Designing a helical binder against an actinomycete metallopeptidase

A tryptophan on a loop was the most distinctive residue of this site, with acidic side chains nearby and a largely nonpolar helical surface beyond. The target was a metallopeptidase domain-containing protein from Actinomycetes, and the binder was a 92-residue helical miniprotein. All structures and binding outcomes here were computed, with no affinity measurements behind them.

Target sequence: MGVCDVLDGWDDAGPNSGRVDDVRGFVDELLESWGFDAPNWSDQMPAGYEDAAGVYTRNDDTIHLNPDIFEGDASDALNVAIHEGLHASMDQMGWNDPDLLEELMAAGAGYQALEDLVQGCQNPTESGAPSDMPSYPWVSSEG

Starting binder sequence: MSINELFDYLRDPSREFARKVAKLKDPEGERRARRNFQDRVSGYLSVVVDNEGESLDKEVLKLMLMVLGIMAIFNPKYDPLFERVRRLLEAR

A model of the two together, with the target as the first chain:
Amino acid sequence: MGVCDVLDGWDDAGPNSGRVDDVRGFVDELLESWGFDAPNWSDQMPAGYEDAAGVYTRNDDTIHLNPDIFEGDASDALNVAIHEGLHASMDQMGWNDPDLLEELMAAGAGYQALEDLVQGCQNPTESGAPSDMPSYPWVSSEG
Amino acid sequence: MSINELFDYLRDPSREFARKVAKLKDPEGERRARRNFQDRVSGYLSVVVDNEGESLDKEVLKLMLMVLGIMAIFNPKYDPLFERVRRLLEAR
């Protein structure tokens, strides 16, 4: 299931099962396409994390998604789920590098990138919105 | 190429600049910075695959797939290189 399929079905799927299944399935397929095993899933947040949108727990290889993230926009739920999928993938390899994870989220799957993609899926005749923008030179490591 | 060399490349300080652009709430600037980073990473990985793809460890190939796969969610232009790396991993 591709990301636009999740977005196309979002309004009809409902927040209590269909949206959850779609997001979990998308992340499962994403991780498998990278050569990783899909993790376990839970809709119950760990103690002390009841307000978090998502959590990955290493001790049982589980992604926990707060049911509240399915009440709003698909882009919010996908951003949370992909972020936790990166944790699970990195843990499977023993890659304990939280700076790299945040760089990958910022460079590839950042919230603004997902919002752009959502708009592209909703307006396919303007598919240039998430791509083809002019570039500017990189400037290293200052504010 | 080793796994540590790839990690070091991916932690390039220029990504820090892109994150600062995002914090300034300039969506077009952020989009441009993100695409520039994605294109540079893709170009670099393409050269590595061309030069030594057959000798890369599974661990390196999986990290490449993670990076390219994240980028390919948002832009199908990265699908061809992703598939090249996936085939290399499957051949292992």

That tryptophan, the target's Trp95, lay against the binder's first and third helices. The third helix also set Met66 and Ile70 against the target's Trp34 and Leu86, while the second brought Arg31 and Arg34 to the target's Asp116. Each mutant was built on the running best, initially this starting design, and compared with it.

The predicted effect of P27R and E59S on binding was neutral. Arg27, on the binder's second helix, formed a salt bridge with the target's Asp116, but Ser59, on the third, lost the glutamate's hydrogen bond to the target's Trp95. Gain and loss may have cancelled, and neither edit was kept.

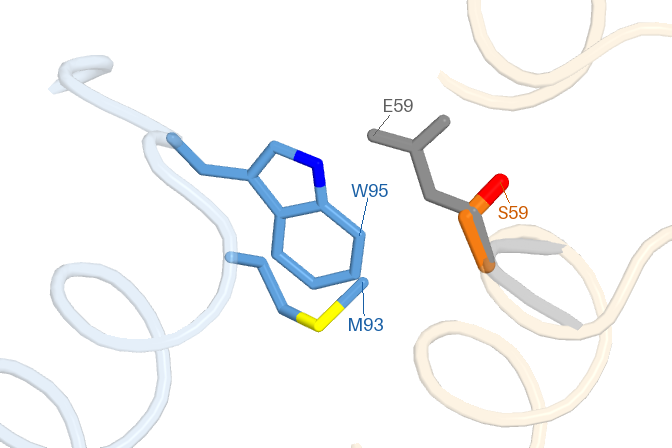
E59S near the target's Met93 and Trp95, with the old binder overlaid on the new pose, the old side chain gray, the new one orange and target residues blue. Here and below, any dashes link polar atoms that lie close in one sampled model; only those that persist from model to model count as bonds in the text.

Grafting I3Y, F7V, F37W and M66F onto the running best greatly loosened its predicted grip. The binder's Tyr3 and Val7 largely gave up the first helix's packing on the target's Trp95 and Leu100. Phe66 left the target's Trp34 and Phe36 for Leu101 and Leu104, and the binder shifted. A rigid ring may have fitted less well than flexible methionine.

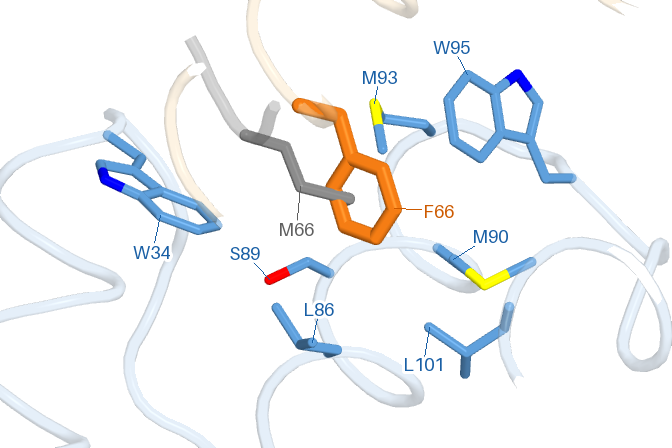
M66F among the target's Trp34, Leu86, Met90 and Trp95.

With E28L, G29L, E30K and R34H, the modelled association seemed to deteriorate. Neither new leucine on the second helix engaged the target, and Lys30 lost the glutamate's contact with the target's Gln112. His34, shorter than arginine and mostly uncharged, hydrogen-bonded to the backbone of the target's Ala109 but gave up the Asp116 salt bridge, a plausible cost.

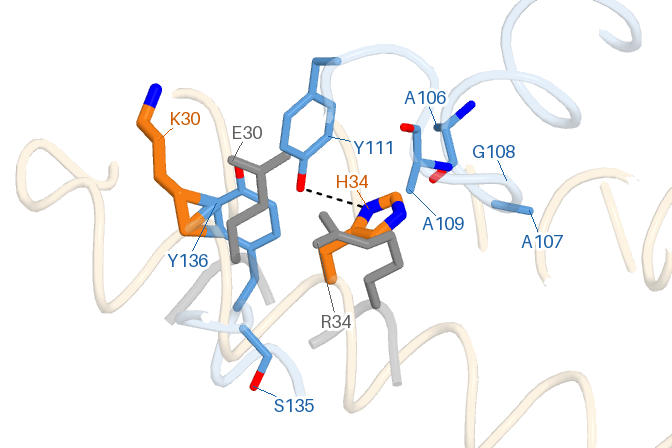
R34H and E30K near the target's Ala107, Ala109 and Tyr111.

Computed against the running best, F7K, P27R, F37Y and F74V came out positive for binding. The binder's Lys7 still lay against the target's Trp95 and added a salt bridge to Asp97, since lysine offers both a hydrocarbon stem and a charged tip. Arg27 paired with the target's Glu115 and Asp116, Tyr37 stayed on Ala107, and the smaller Val74 retained Ala109 and Ala113. Better charge matching probably helped, though no edit was isolated. All four were carried forward.

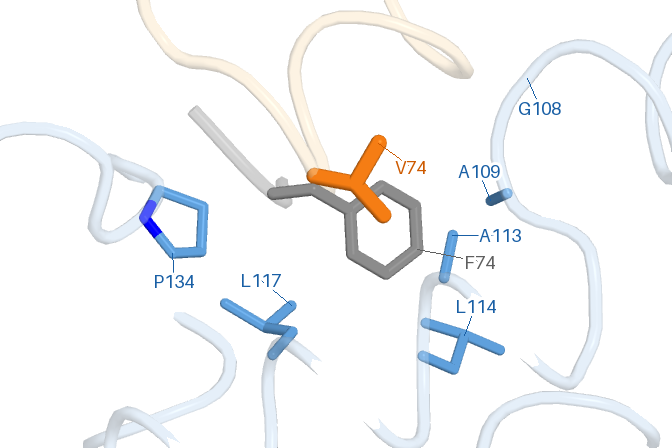
F74V beside the target's Ala109, Ala113, Leu114 and Leu117.

The R27K, Y37H, M66R and D79Y mutant was predicted to be severely detrimental. It yielded no reliable bound structure, so new contacts could not be read. The binder's Met66 had nestled among the target's Trp34, Phe36 and Met90, and burying a charge there would be expected to cost heavily.

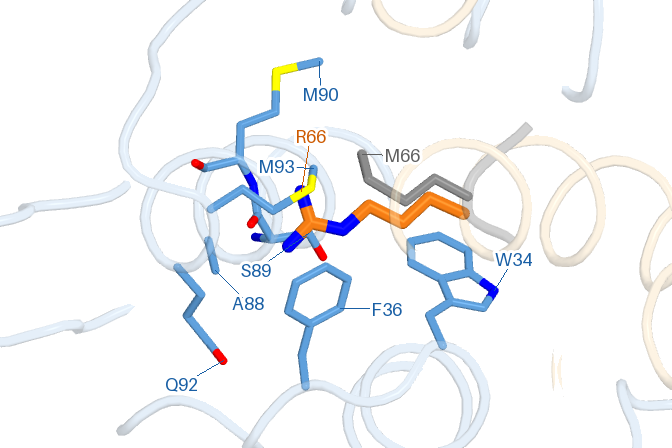
M66R, overlaid on the earlier design's pose, near the target's Trp34, Phe36 and Met90.

The predicted effect of R86Q and E90K was favorable. On the binder's fourth helix, Gln86 kept the arginine's hydrogen bond to the backbone of the target's Ser33, while position 90 made no lasting contact before or after. The contacts did not explain the gain. This mutant became the running best.

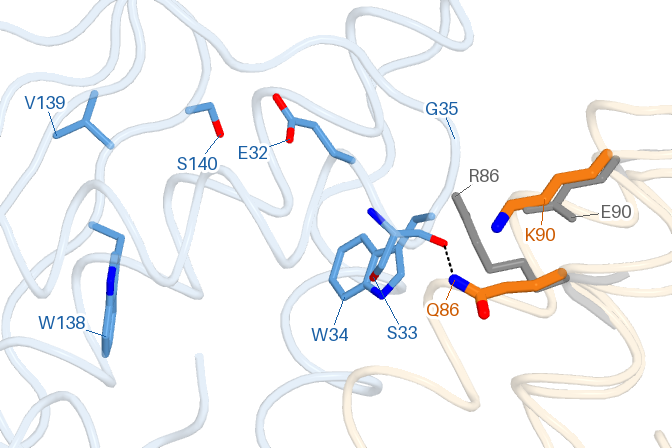
R86Q and E90K with the target's Glu32, Ser33 and Trp34.

Adding F17L, R27K, K62Y and F82R sharply weakened the modelled grip. The binder's Leu17 only grazed the target's Ala106, Lys27 lost Asp116, and Tyr62 lacked the lysine's hydrogen bond to the Gly35 backbone. Arg82 abandoned the target's Ser33 and Trp34, where phenylalanine had supplied a nonpolar face. The damage was probably shared.

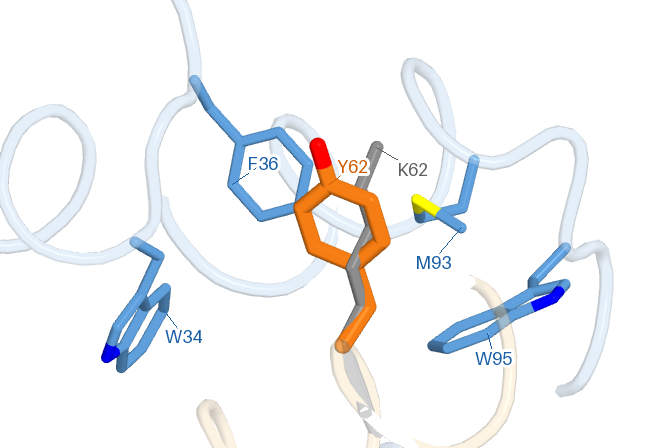
K62Y near the target's Phe36 and Met93, with the old binder overlaid on the new pose.

With K20I, R27S, M66F and V74F, the predicted association seemed to deteriorate badly. The binder's Ile20 stayed clear of the target, Ser27 lost the salt bridges to the target's Glu115 and Asp116, and Phe74 regained Leu117. Phe66 again left the target's Trp34 and Phe36 as the binder shifted, strengthening the suspicion that a ring fitted poorly there.

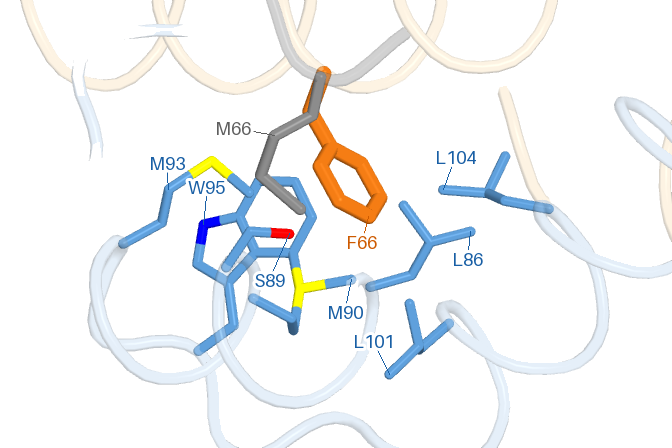
M66F among the target's Leu86, Met90, Trp95 and Leu104.

The computed outcome for R11H and I70L was flat. On the first helix, His11 exchanged salt bridges with the target's Asp97 and Glu103 for a hydrogen bond to Glu103 and packing on Leu100. The binder's Leu70 kept the target's Trp34 and Leu86, trading Gly108 and Ala109 for Leu104 and Met105. Both looked like even exchanges, and neither was kept.

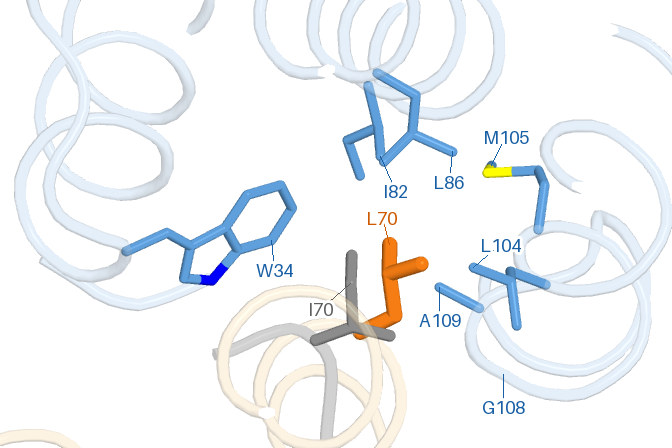
I70L among the target's Trp34, Leu86, Leu104 and Met105.

Combining R11H, R27K, I70L and V74I was predicted to be inconsequential. The binder's His11 and Leu70 behaved much as before, Ile74 covered the same target residues as valine, and Lys27 kept the target's Glu115 without Asp116. Lysine thus seemed tolerable at 27, which pointed toward other edits in the earlier R27K mutants. The running best stood.

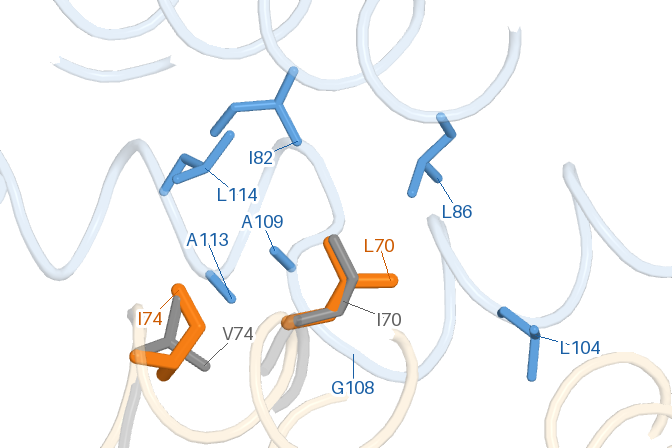
I70L and V74I near the target's Leu86, Ala109, Ala113 and Leu114.

The predicted effect of Y9F and Q38Y was detrimental. Binder position 9 stayed out of the interface. On the second helix, Gln38 had hydrogen-bonded to the backbone of the target's Gly108, whereas Tyr38 bonded to and leaned on Ala107. The binder's Phe17 and Arg34 both lost their packing on that alanine, suggesting crowding.

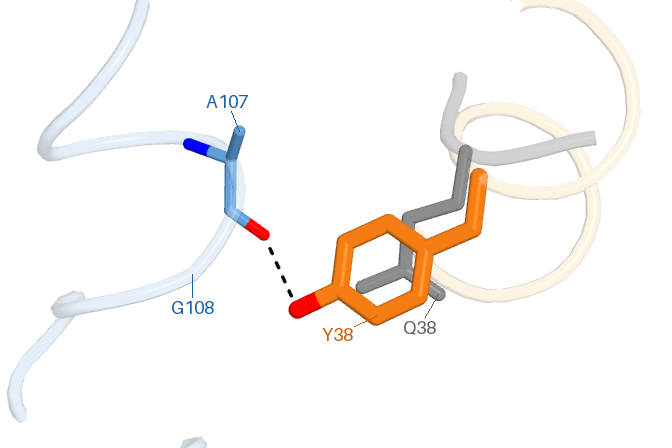
Q38Y beside the target's Ala107 and Gly108.

Introducing I3V, R34S, L65W and F82V loosened the computed grip considerably. The binder's Val3 still touched the target's Trp95, and Trp65 still touched Trp34, but Ser34 and Val82 lost contact altogether. Arg34 had hydrogen-bonded to the target's Gln112 and to the backbone at Ala106 and Ala109, and serine was presumably too short to substitute.

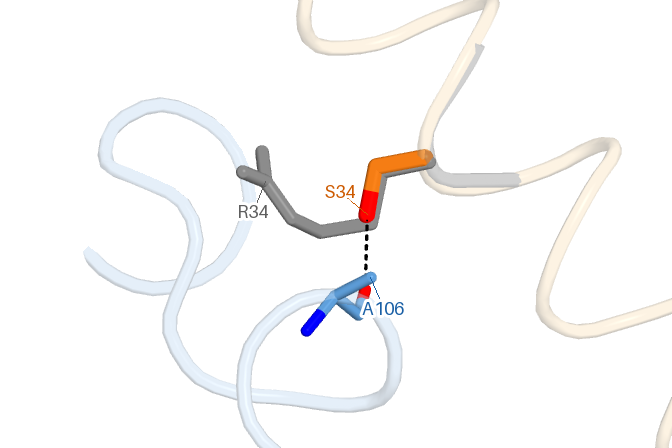
R34S near the target's Ala106, with the old binder overlaid on the new pose.

With R11H and A18L, the modelled association seemed to hold. The binder's His11 now hydrogen-bonded to the target's Asp97, again replacing salt bridges with other contacts. Leu18 reached the target's Ala106, but the neighboring Phe17 lost it, so one first-helix contact apparently replaced another. Neither edit was adopted.

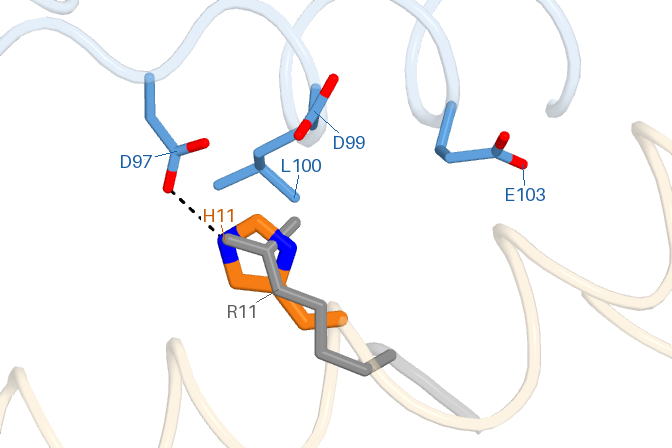
R11H among the target's Asp97, Asp99, Leu100 and Glu103.

Computed against the running best, R11D, E59F, K62S and Q86L were strongly negative for binding. The binder's Asp11 put a negative charge near the target's Glu103, probably turning attraction into repulsion. Ser62 and Leu86 lost hydrogen bonds to the target's backbone at Gly35 and Ser33, respectively. New packing of Phe59 on the target's Trp95 did not appear to compensate.

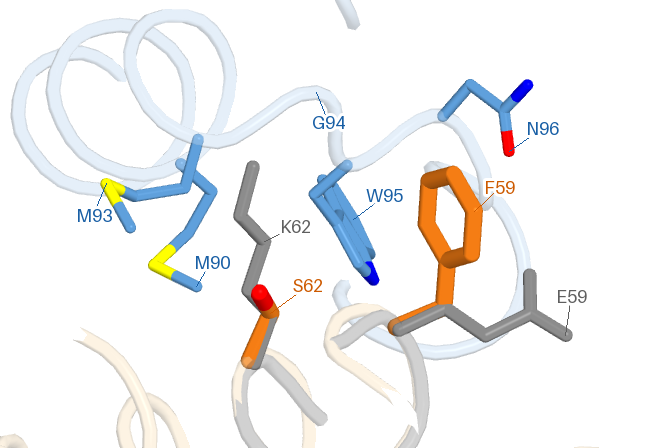
K62S and E59F near the target's Met93 and Trp95, with the old binder overlaid on the new pose.

The A18L and Q38Y mutant was predicted to be detrimental. The binder's Leu18 again touched the target's Ala106, and Tyr38 again settled on Ala107 as Arg34 lost its packing there. Since A18L had been tolerated alongside R11H, and both Q38Y mutants fell behind, tyrosine was the likelier cause. A slim polar side chain seemed better suited to this exposed backbone.

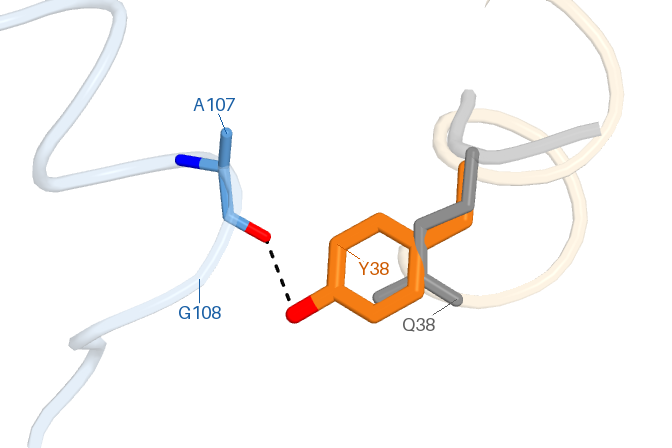
Q38Y next to the target's Ala107 and Gly108.

The effect of L10S, S14D, F17Y and M66A on predicted binding was unfavorable. Along the binder's first helix, Ser10 only brushed the target's Leu100, Asp14 lost Glu103, and Tyr17 left Ala106 and Ala107. Ala66 kept only the target's Trp34, probably leaving the space by Phe36 and Met90 underfilled.

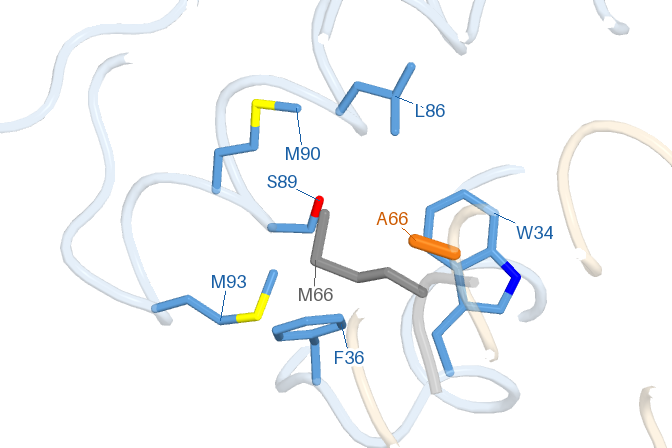
M66A facing the target's Trp34, Phe36, Ser89 and Met90.

Grafting F17Y, L63S, I70V and F82Y onto the running best loosened its expected grip. The binder's Tyr17 and Tyr82 added hydrogen bonds to the target's Ala106 backbone and Ser33, respectively, while Arg34 lost its bonds to Ala106 and Gln112. Ser63 offered the target's Trp95 a smaller, polar partner, and Val70 no longer reached Ala109. Thinner nonpolar packing may have outweighed the new bonds.

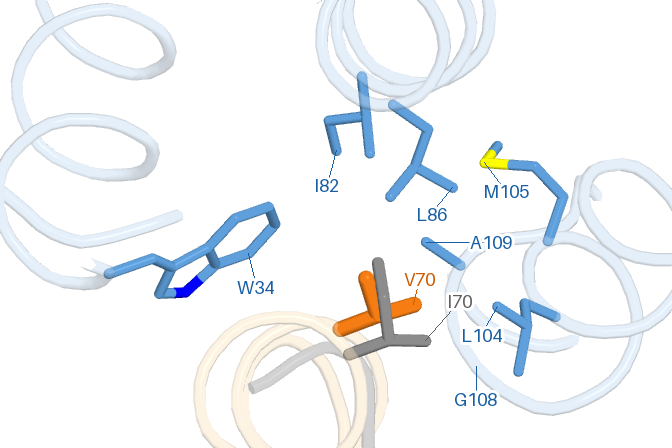
I70V among the target's Trp34, Leu86, Gly108 and Ala109.

With K7R, R31H, Y37M and L63F, the predicted association seemed to deteriorate. The binder's Arg7 kept the salt bridge to the target's Asp97, and Phe63 spread onto Met93 and Leu100. However, His31 lost the target's Asp116, Met37 lost Gly108, and Arg27 parted from Glu115. Weaker charge pairing along the second helix was a plausible cause.

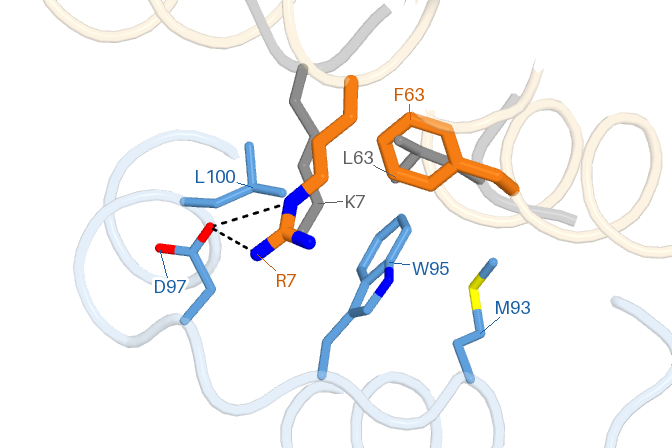
K7R and L63F around the target's Met93, Trp95, Asp97 and Leu100.

The best design overall carried F7K, P27R, F37Y, F74V, R86Q and E90K. It was predicted to bind better than the start, with a confidently modelled interface.

Final binder sequence: MSINELKDYLRDPSREFARKVAKLKDREGERRARRNYQDRVSGYLSVVVDNEGESLDKEVLKLMLMVLGIMAIVNPKYDPLFERVQRLLKAR

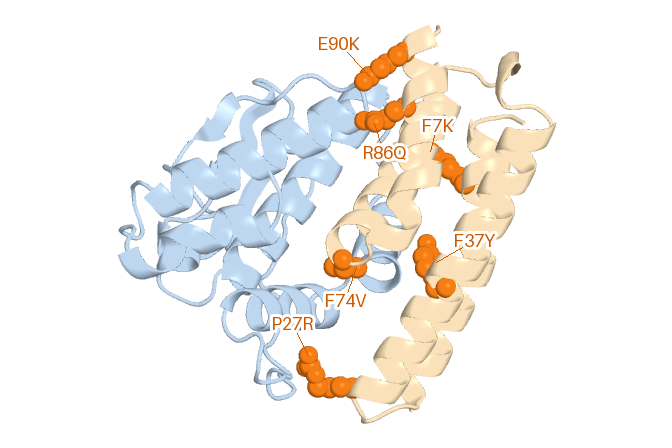
The final complex, with the target pale blue, the binder pale orange and side chains that differ from the start as orange spheres.

Because edits came in groups, the lessons for single positions remained inferences. At the center, the predictions favored flexible methionine at binder position 66 and medium aliphatic side chains at 70 and 74, covering the target's Trp34, Leu86, Met90 and Ala113. They also favored nonpolar support from the binder's Leu10, Phe17, Leu63 and Phe82.

Around that center, they favored positive binder residues facing the target's acids: Lys7 at Asp97, arginine or lysine at 27 near Glu115, and Arg31 at Asp116, with arginine or histidine at 11. The binder's Arg34, Gln38, Lys62 and Gln86 supplied hydrogen bonds to the target's backbone, a job for long polar side chains. The predictions counselled against a ring, a charge or a very small residue at binder position 66, tyrosine at 38, acids facing the target's Glu103, and shortening the side chains at 34 and 62.